The target was a DUF2591 domain-containing protein from Burkholderiales: MNVADLEGPLLDYWVARAAQLPKPRVDDGFCWIEEPACDGDPAGALEAAFAPSTDWTHGGPFIERALICIGYSDAHAWGAGPTGEAPQFRAYGATPLVAAMRFYVANRFGSEVPDEDQPAAD

The starting binder was an antibody Fv, with VH and VL each numbered sequentially: VH: QVQLVQSGAEVKKPGASVKVSCKASGYTFILYSIHWVRQAPGQGLEWMGYISDGSGDTNYHQNFKDRVTMTRDTSISTAYMELSRLRSDDTAVYYCARPVRLKRRPVGFNPWGQGTTVTVSS VL: DIVMSQSPSSLSASVGDRVTITCKSSQSLYDAKFNLNLLAWYQQKPGKSPKLLIYWASNRASGVPDRFSGSGSGTDFTLTISSLQPEDFATYYCQQNSDLYTFGQGTKLEIK

Computed backbone of the complex, before any changes:
Amino acid sequence: MNVADLEGPLLDYWVARAAQLPKPRVDDGFCWIEEPACDGDPAGALEAAFAPSTDWTHGGPFIERALICIGYSDAHAWGAGPTGEAPQFRAYGATPLVAAMRFYVANRFGSEVPDEDQPAAD
Amino acid sequence: QVQLVQSGAEVKKPGASVKVSCKASGYTFILYSIHWVRQAPGQGLEWMGYISDGSGDTNYHQNFKDRVTMTRDTSISTAYMELSRLRSDDTAVYYCARPVRLKRRPVGFNPWGQGTTVTVSS
Amino acid sequence: DIVMSQSPSSLSASVGDRVTITCKSSQSLYDAKFNLNLLAWYQQKPGKSPKLLIYWASNRASGVPDRFSGSGSGTDFTLTISSLQPEDFATYYCQQNSDLYTFGQGTKLEIK
Repeated sequence: MNVADLEGPLLDYWVARAAQLPKPRVDDGFCWIEEPACDGDPAGALEAAFAPSTDWTHGGPFIERALICIGYSDAHAWGAGPTGEAPQFRAYGATPLVAAMRFYVANRFGSEVPDEDQPAAD
Repeated sequence: QVQLVQSGAEVKKPGASVKVSCKASGYTFILYSIHWVRQAPGQGLEWMGYISDGSGDTNYHQNFKDRVTMTRDTSISTAYMELSRLRSDDTAVYYCARPVRLKRRPVGFNPWGQGTTVTVSS
Repeated sequence: DIVMSQSPSSLSASVGDRVTITCKSSQSLYDAKFNLNLLAWYQQKPGKSPKLLIYWASNRASGVPDRFSGSGSGTDFTLTISSLQPEDFATYYCQQNSDLYTFGQGTKLEIK
């Protein structure tokens, strides 16, 4: 599957994979991260929704930490790419977060990822 | 293991400032907030506010709003609470804590840091 | 702020006793969308951080013994210890998490 075609929870899933977050999975329209058990947690799975492609609270830290350059292109889309003397956009999206997260995934895995929706549960 | 580890005890004079750190480990820092709670000697728990670890957005209790500053550094998974213009009645143990949610509803705080004793004396 | 009032402020009891602590909020903590009450109970031993015991008024956190139970709804809530043990010597706090966060003033439980 081309990284340029990733969107929504599937894009978020591959961001989680690129960042090596624990046990990411797509379910019920969200990407979920399963946190390790801690004494005093409530009964049941402790899972957090992860939405870096749509939520600046989640996506902003990745942009900041990875030093992602973002700009609006003449192609009527947001571009994202590495820092340098001139912007070199390597990924595009309808929003700054989508462009940035596609670049983040591509920077780790290249232009394509497996067609799998999510890894098998362990 | 999921844990919050705080900086060591501080002794300050009235009018000074104190900055307490809270280092998180074992969970996905940016998906949560860090709450600060203090406890004066022999007294109850007093909620001070929180910072969103991802975005850095803050919400301070009215009693502290003009004297407290909460920050974080996502690269080292650490939150900070700075209290300025210290008074003797700011002598307390200061805790950081992670909120827990289940089915997107608040549950409570788990885990808590070990606490940081701040003593304000003339 | 939602004001939280606990009673009693302190009490003494013997091992094996049934102990009841109450907590009242100035506003309802009921979340109609999820049919639950946004109230937690904590245990704090001297020199230690608080430990979550009960969430949503009546649910035990993992690792909390069955002798601890919570009940109530709306504005009136109760923590019950059905058979007091020596390790239950602590201060207990309720916390609302419906509108920001407020703790009750605490109940110190002393064990003979």

All structures and outcomes described here were predicted by computation rather than measured.

Round 1 combined VH I30Y, Y32G and G54L. In CDR-H1, Ile30 had rested against target Pro61 and Phe62, and Tyr32 against target Glu35, while Gly54 in CDR-H2 had only grazed target Thr57 and Pro61. The variant underperformed the starting design in silico and could not be placed reliably on the target. Removing the ring at position 32 or adding bulk at the other sites may have been responsible. The starting design remained the parent for the next round.

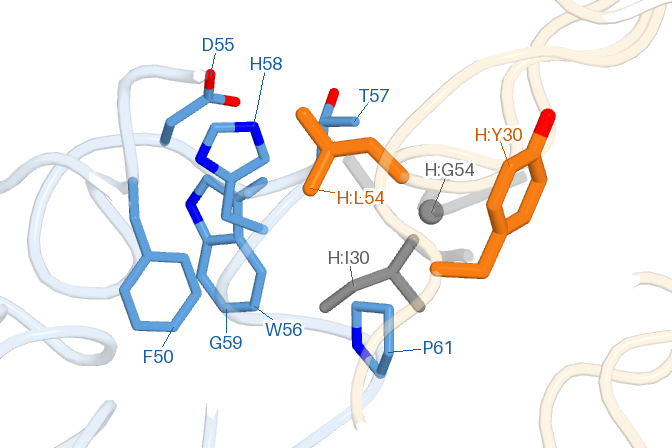
VH I30Y and G54L are overlaid on the parent's pose near target Thr57, His58 and Pro61, with old side chains gray, new ones orange and target residues blue. In every panel, a dashed line is a polar contact in that particular model; the text counts only contacts that most of the models share.

Round 2 tested VH L31F in CDR-H1, where leucine had nestled among target Ile33, Ala48, Phe50 and His58. The mutation was computed to be unfavorable and was dropped. No dependable pose emerged. Phenylalanine preserved the hydrophobic character, but its larger, rigid ring may have fitted poorly in this parent.

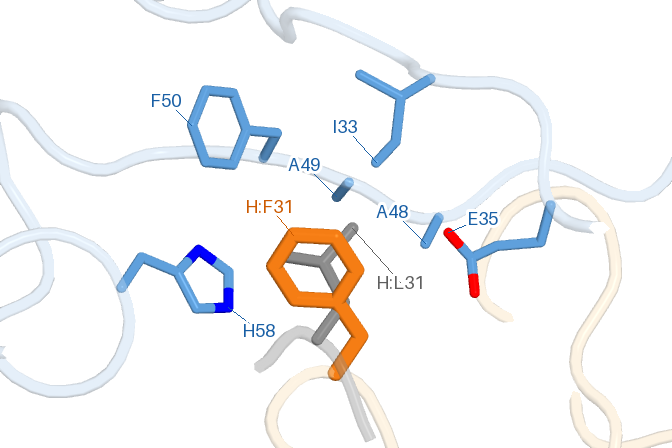
VH L31F is shown with target Ile33, Ala48, Phe50 and His58.

Round 3 introduced VL Y55N. This framework tyrosine had lain against target Pro42 and hydrogen-bonded to the backbone of target Ala43. The variant was predicted to bind far more weakly, and the parent was kept. Its placement was uncertain, but asparagine was probably too short to cover the proline and reach the same backbone.

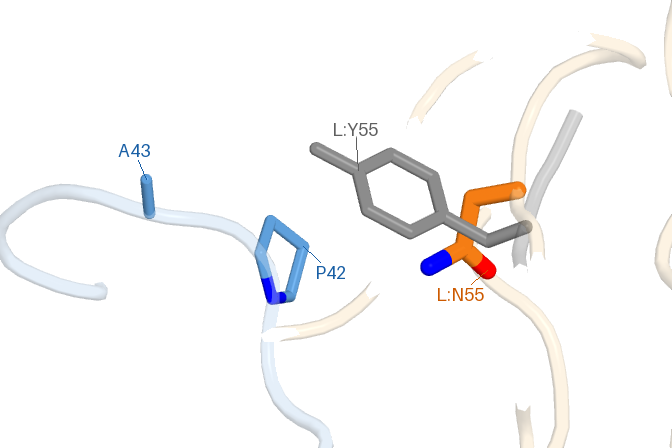
VL Y55N is shown beside target Pro42 and Ala43.

Round 4 made VH Y27S, S52R and N110D. Tyr27 in CDR-H1 and Ser52 in CDR-H2 had only brushed target Glu35 and Thr57, respectively. Asn110 in CDR-H3 had contacted target Gly40 and hydrogen-bonded to target Asp41 and the Asp39 backbone. The modelled interface deteriorated sharply, leaving no reliable pose, and the mutations were discarded. A carboxylate beside two target aspartates could have been repelled, although the other mutations may also have contributed.

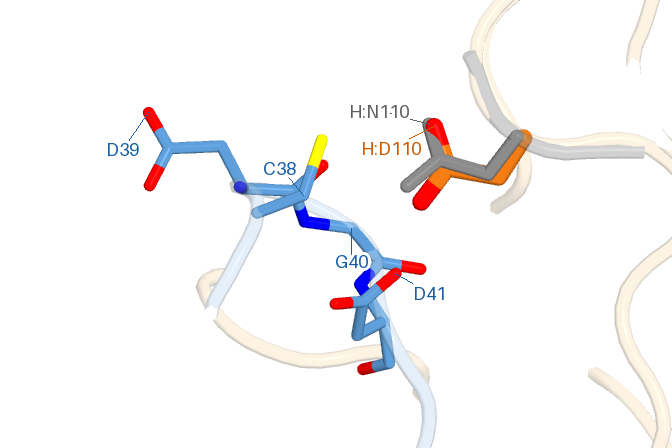
VH N110D is overlaid on the parent's pose near target Asp39, Gly40 and Asp41.

Round 5 tried VL S62F in CDR-L2. The serine had used both its backbone and its hydroxyl to hydrogen-bond to the backbone of target Gly40 and Asp41. This variant underperformed in silico and was set aside. Its contacts could not be assigned with confidence, though a bulky, nonpolar ring plausibly suited this acidic loop poorly.

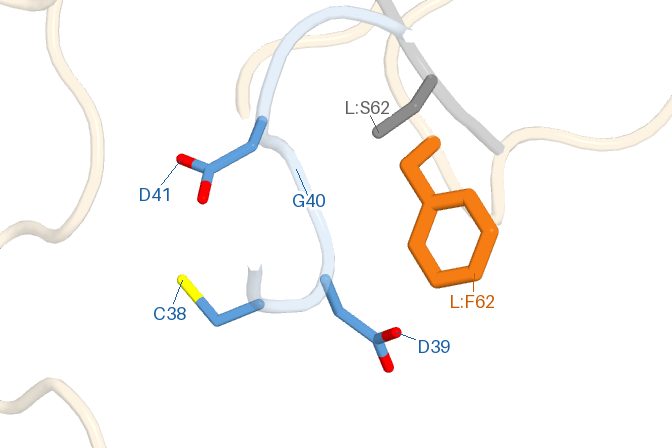
VL S62F is shown with target Cys38, Asp39, Gly40 and Asp41.

Round 6 tested VH N110K alone, replacing the amide that had bonded to target Asp39 and Asp41. The mutation was computed to be strongly unfavorable, so the parent stood. No trustworthy pose was found. Since a positive charge might have been expected to suit the aspartates, the result suggested that asparagine's size and hydrogen-bond geometry mattered more than charge attraction.

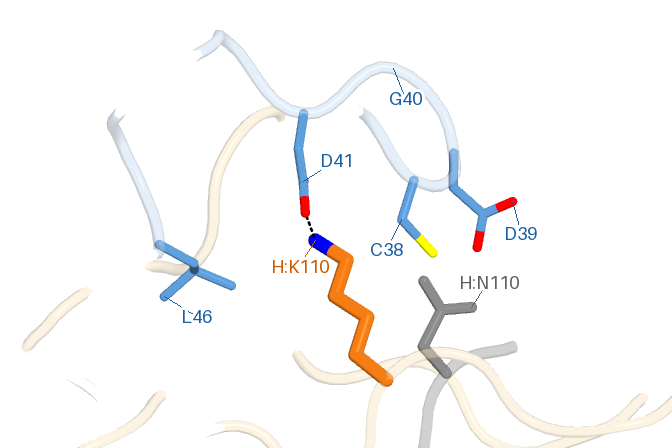
VH N110K is shown near target Asp39, Gly40, Asp41 and Leu46.

Round 7 introduced VL S62R, again replacing the serine bonded to the backbone of target Gly40 and Asp41. The variant was predicted to bind more tightly and became the parent. Arg62 lacked the hydroxyl's bonds but kept those between the backbones and leaned on target Ala37. VH Asn110 also gained a hydrogen bond to the backbone of target Gly40. Unlike phenylalanine, arginine offered flexibility and a positive charge, which probably suited the acidic loop.

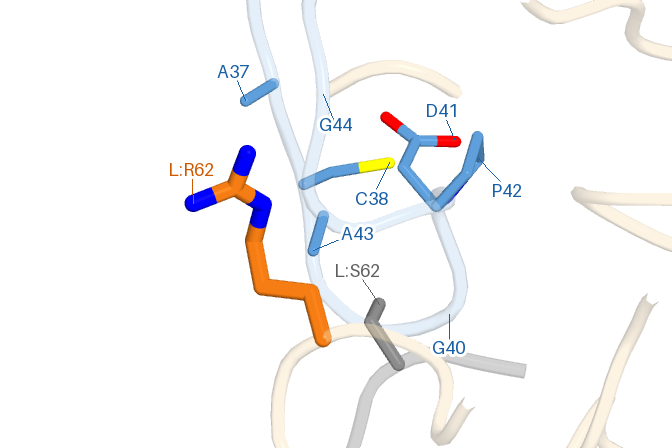
VL S62R is shown with target Ala37, Cys38, Gly40 and Asp41.

Round 8 paired VH I30F with R98Y. In the new parent, Ile30 had touched target His58 and Phe62, and Arg98 in CDR-H3 had formed a salt bridge with target Asp41. Predicted binding was much weaker, and neither mutation was retained. The pose was unresolved. Tyrosine could not supply the salt bridge, making its loss a likely cause, but crowding at position 30 could not be excluded.

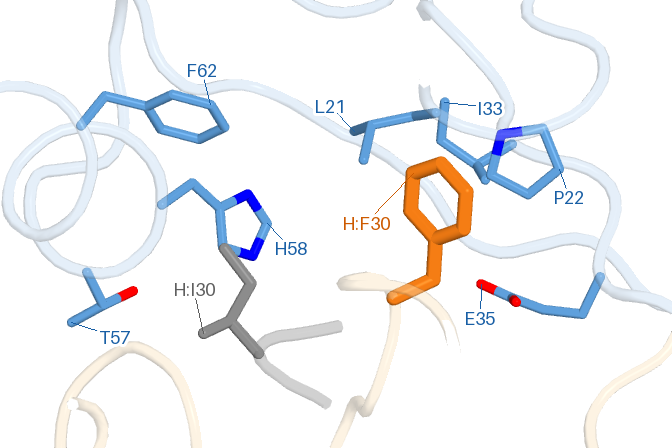
VH I30F is overlaid on the parent's pose near target Thr57, His58 and Phe62.

Round 9 combined VH Y27R and N110F. Tyr27 had made only glancing contact with target Glu35, whereas Asn110 had hydrogen-bonded to target Asp39, Gly40 and Asp41. The pair underperformed by a wide margin in silico and was rejected. Although no reliable pose was available, phenylalanine's inability to replace the amide's bonds offered a plausible explanation. The effect of Y27R could not be separated.

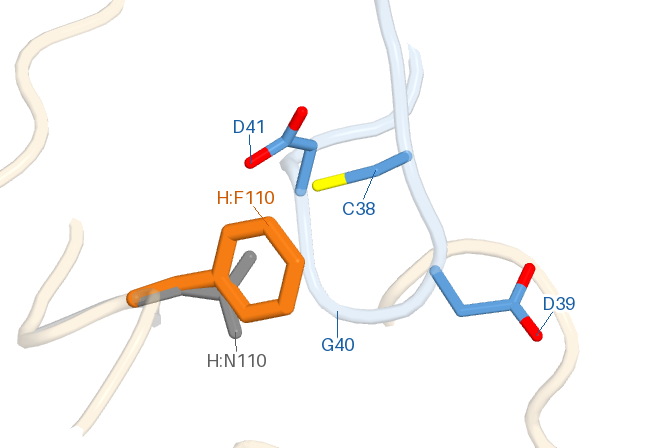
VH N110F is overlaid on the parent's pose beside target Asp39, Gly40 and Asp41.

Round 10 made VH T28N, L31F and G54K. Thr28 in CDR-H1 had touched target Leu21 and hydrogen-bonded to target Glu35. Leu31 had sat among target Ile33, Ala48, Phe50 and His58, and Gly54 had skimmed target Thr57. The modelled interface improved, and all three mutations joined VL S62R in the parent.

VH Asn28 gave up the Leu21 contact but lay against target Glu35 while maintaining the hydrogen bonds. VH Phe31 kept leucine's partners and also reached Glu35, whereas VH Lys54 found no lasting partner. Elsewhere, VH Ile30 gained contact with target Thr57, and VH Asn110 lost its bond to target Gly40. Because L31F alone had been unfavorable in round 2, the ring's effect may have depended on the surrounding sequence, or the other mutations may have outweighed its cost.

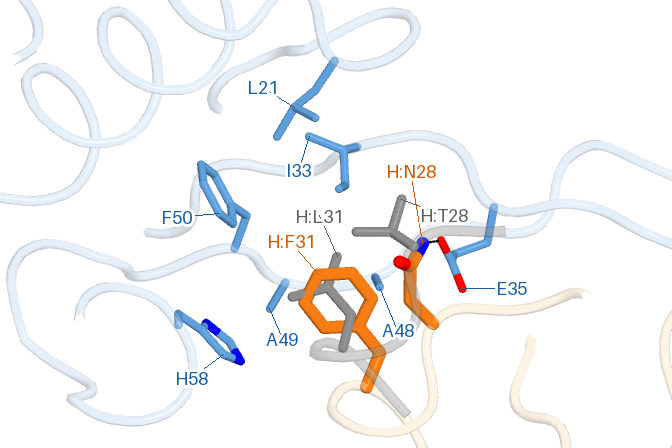
VH L31F and T28N are shown with target Leu21, Ile33, Glu35, Phe50 and His58.

Round 11 tested VH P106L, at a CDR-H3 position with no persistent target contact. Predicted binding was essentially unchanged, and the parent kept its proline. Leucine did not engage the target either, which probably explained the indifference.

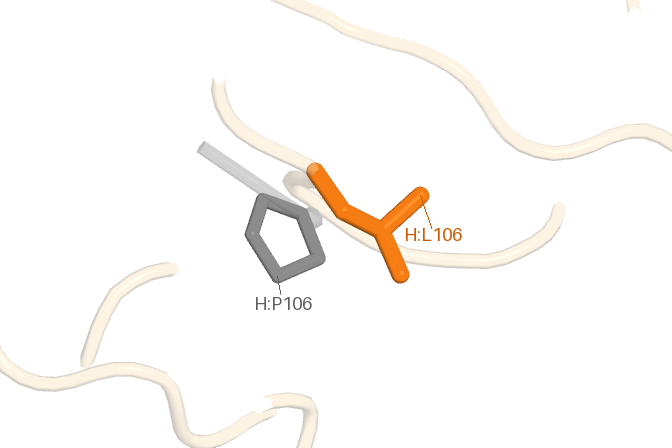
VH P106L is shown with no target residue close enough to draw.

Round 12 introduced VH N110H. In this parent, the asparagine had touched target Gly40 and bonded to target Asp41 and the Asp39 backbone. The modelled interface deteriorated severely, and asparagine was retained. The variant had no dependable pose. Histidine could donate and accept hydrogen bonds, but its ring presumably could not reproduce the compact amide's geometry.

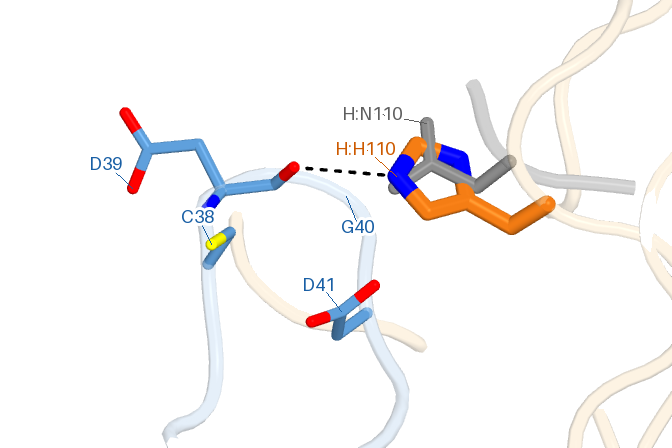
VH N110H is shown beside target Cys38, Asp39, Gly40 and Asp41.

Round 13 paired VH P99E in CDR-H3 with VL N59S in CDR-L2. Neither original residue had touched the target consistently. The variant outperformed the parent in silico and replaced it. Neither new residue made steady contact, so direct contacts did not explain the gain. An indirect effect of either mutation on loop shape was possible.

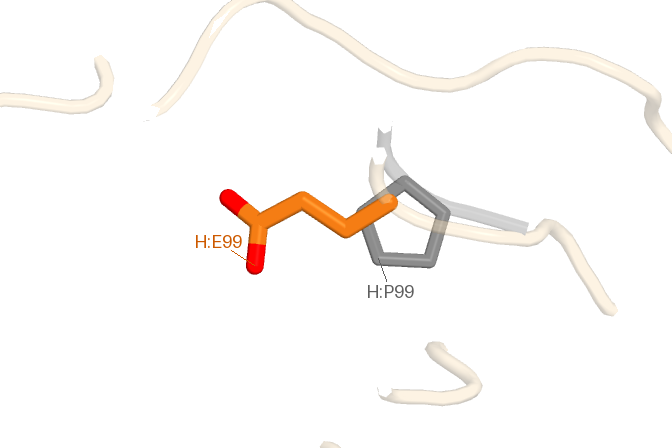
VH P99E is shown with no target residue within drawing distance.

Round 14 combined VH Y32E and VL Y55L. VH Tyr32 had rested against target Glu35 and hydrogen-bonded to it, while VL Tyr55 had engaged target Pro42 and the Ala43 backbone. The combination was computed to be highly unfavorable and was not kept. No reliable pose was obtained. Glutamate may have repelled Glu35, and leucine lacked tyrosine's ring and hydroxyl, so either mutation could have been responsible.

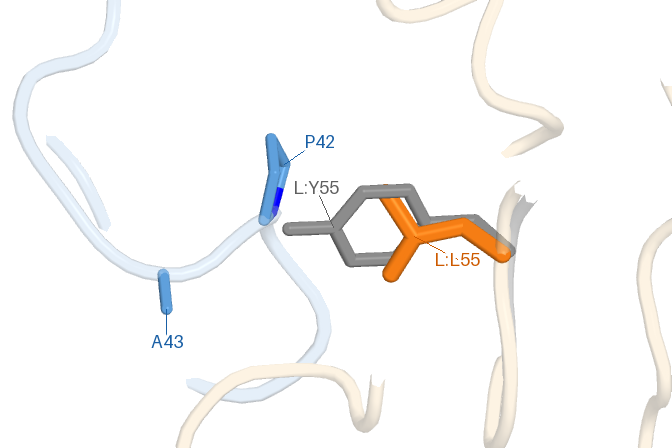
VL Y55L is overlaid on the parent's pose next to target Pro42 and Ala43.

The best design came from round 13 and carried VH T28N, L31F, G54K and P99E with VL N59S and S62R. Its interface was modelled with confidence, and it far outperformed the starting design in silico. Its sequence was: VH: QVQLVQSGAEVKKPGASVKVSCKASGYNFIFYSIHWVRQAPGQGLEWMGYISDKSGDTNYHQNFKDRVTMTRDTSISTAYMELSRLRSDDTAVYYCAREVRLKRRPVGFNPWGQGTTVTVSS VL: DIVMSQSPSSLSASVGDRVTITCKSSQSLYDAKFNLNLLAWYQQKPGKSPKLLIYWASSRARGVPDRFSGSGSGTDFTLTISSLQPEDFATYYCQQNSDLYTFGQGTKLEIK

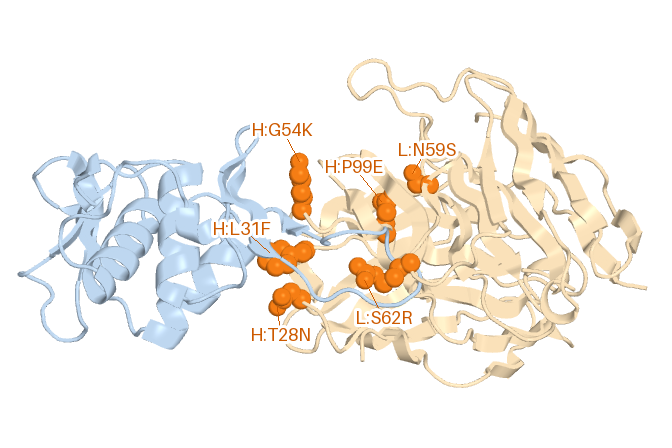
The whole final complex is shown with the target pale blue, the binder pale orange and the side chains that differ from the start as orange spheres.

Overall, the predictions favored a binder that held the target's acidic loop around Asp39, Gly40 and Asp41 through well-placed polar groups. The evidence was clearest for a small amide at VH 110 and for arginine, rather than serine or phenylalanine, at VL 62. In the final model, that arginine lay against target Cys38 and Asp39 and also bonded to the Gly44 backbone. VH Arg98 formed a salt bridge with target Asp41, and the untested VH Arg104 formed one with target Asp28. Target Pro42 was covered by the aliphatic VH Val100, Leu102 and Val107, also untested, and by VL Tyr55, whose ring and hydroxyl appeared worth preserving.

In CDR-H1, the favored design presented hydrogen-bonding side chains at VH 28 and 32 to target Glu35, and hydrophobic ones at VH 30 and 31 to the surface around target Ile33, Phe50 and His58. Phenylalanine at VH 31 was favored only as part of a combination. The predictions argued against larger residues at VH 110, a short side chain at VL 55 and a nonpolar ring at VL 62. Less certainly, because these mutations were never tested alone, they also argued against removing VH Arg98 or placing acidic side chains beside the target's own carboxylates.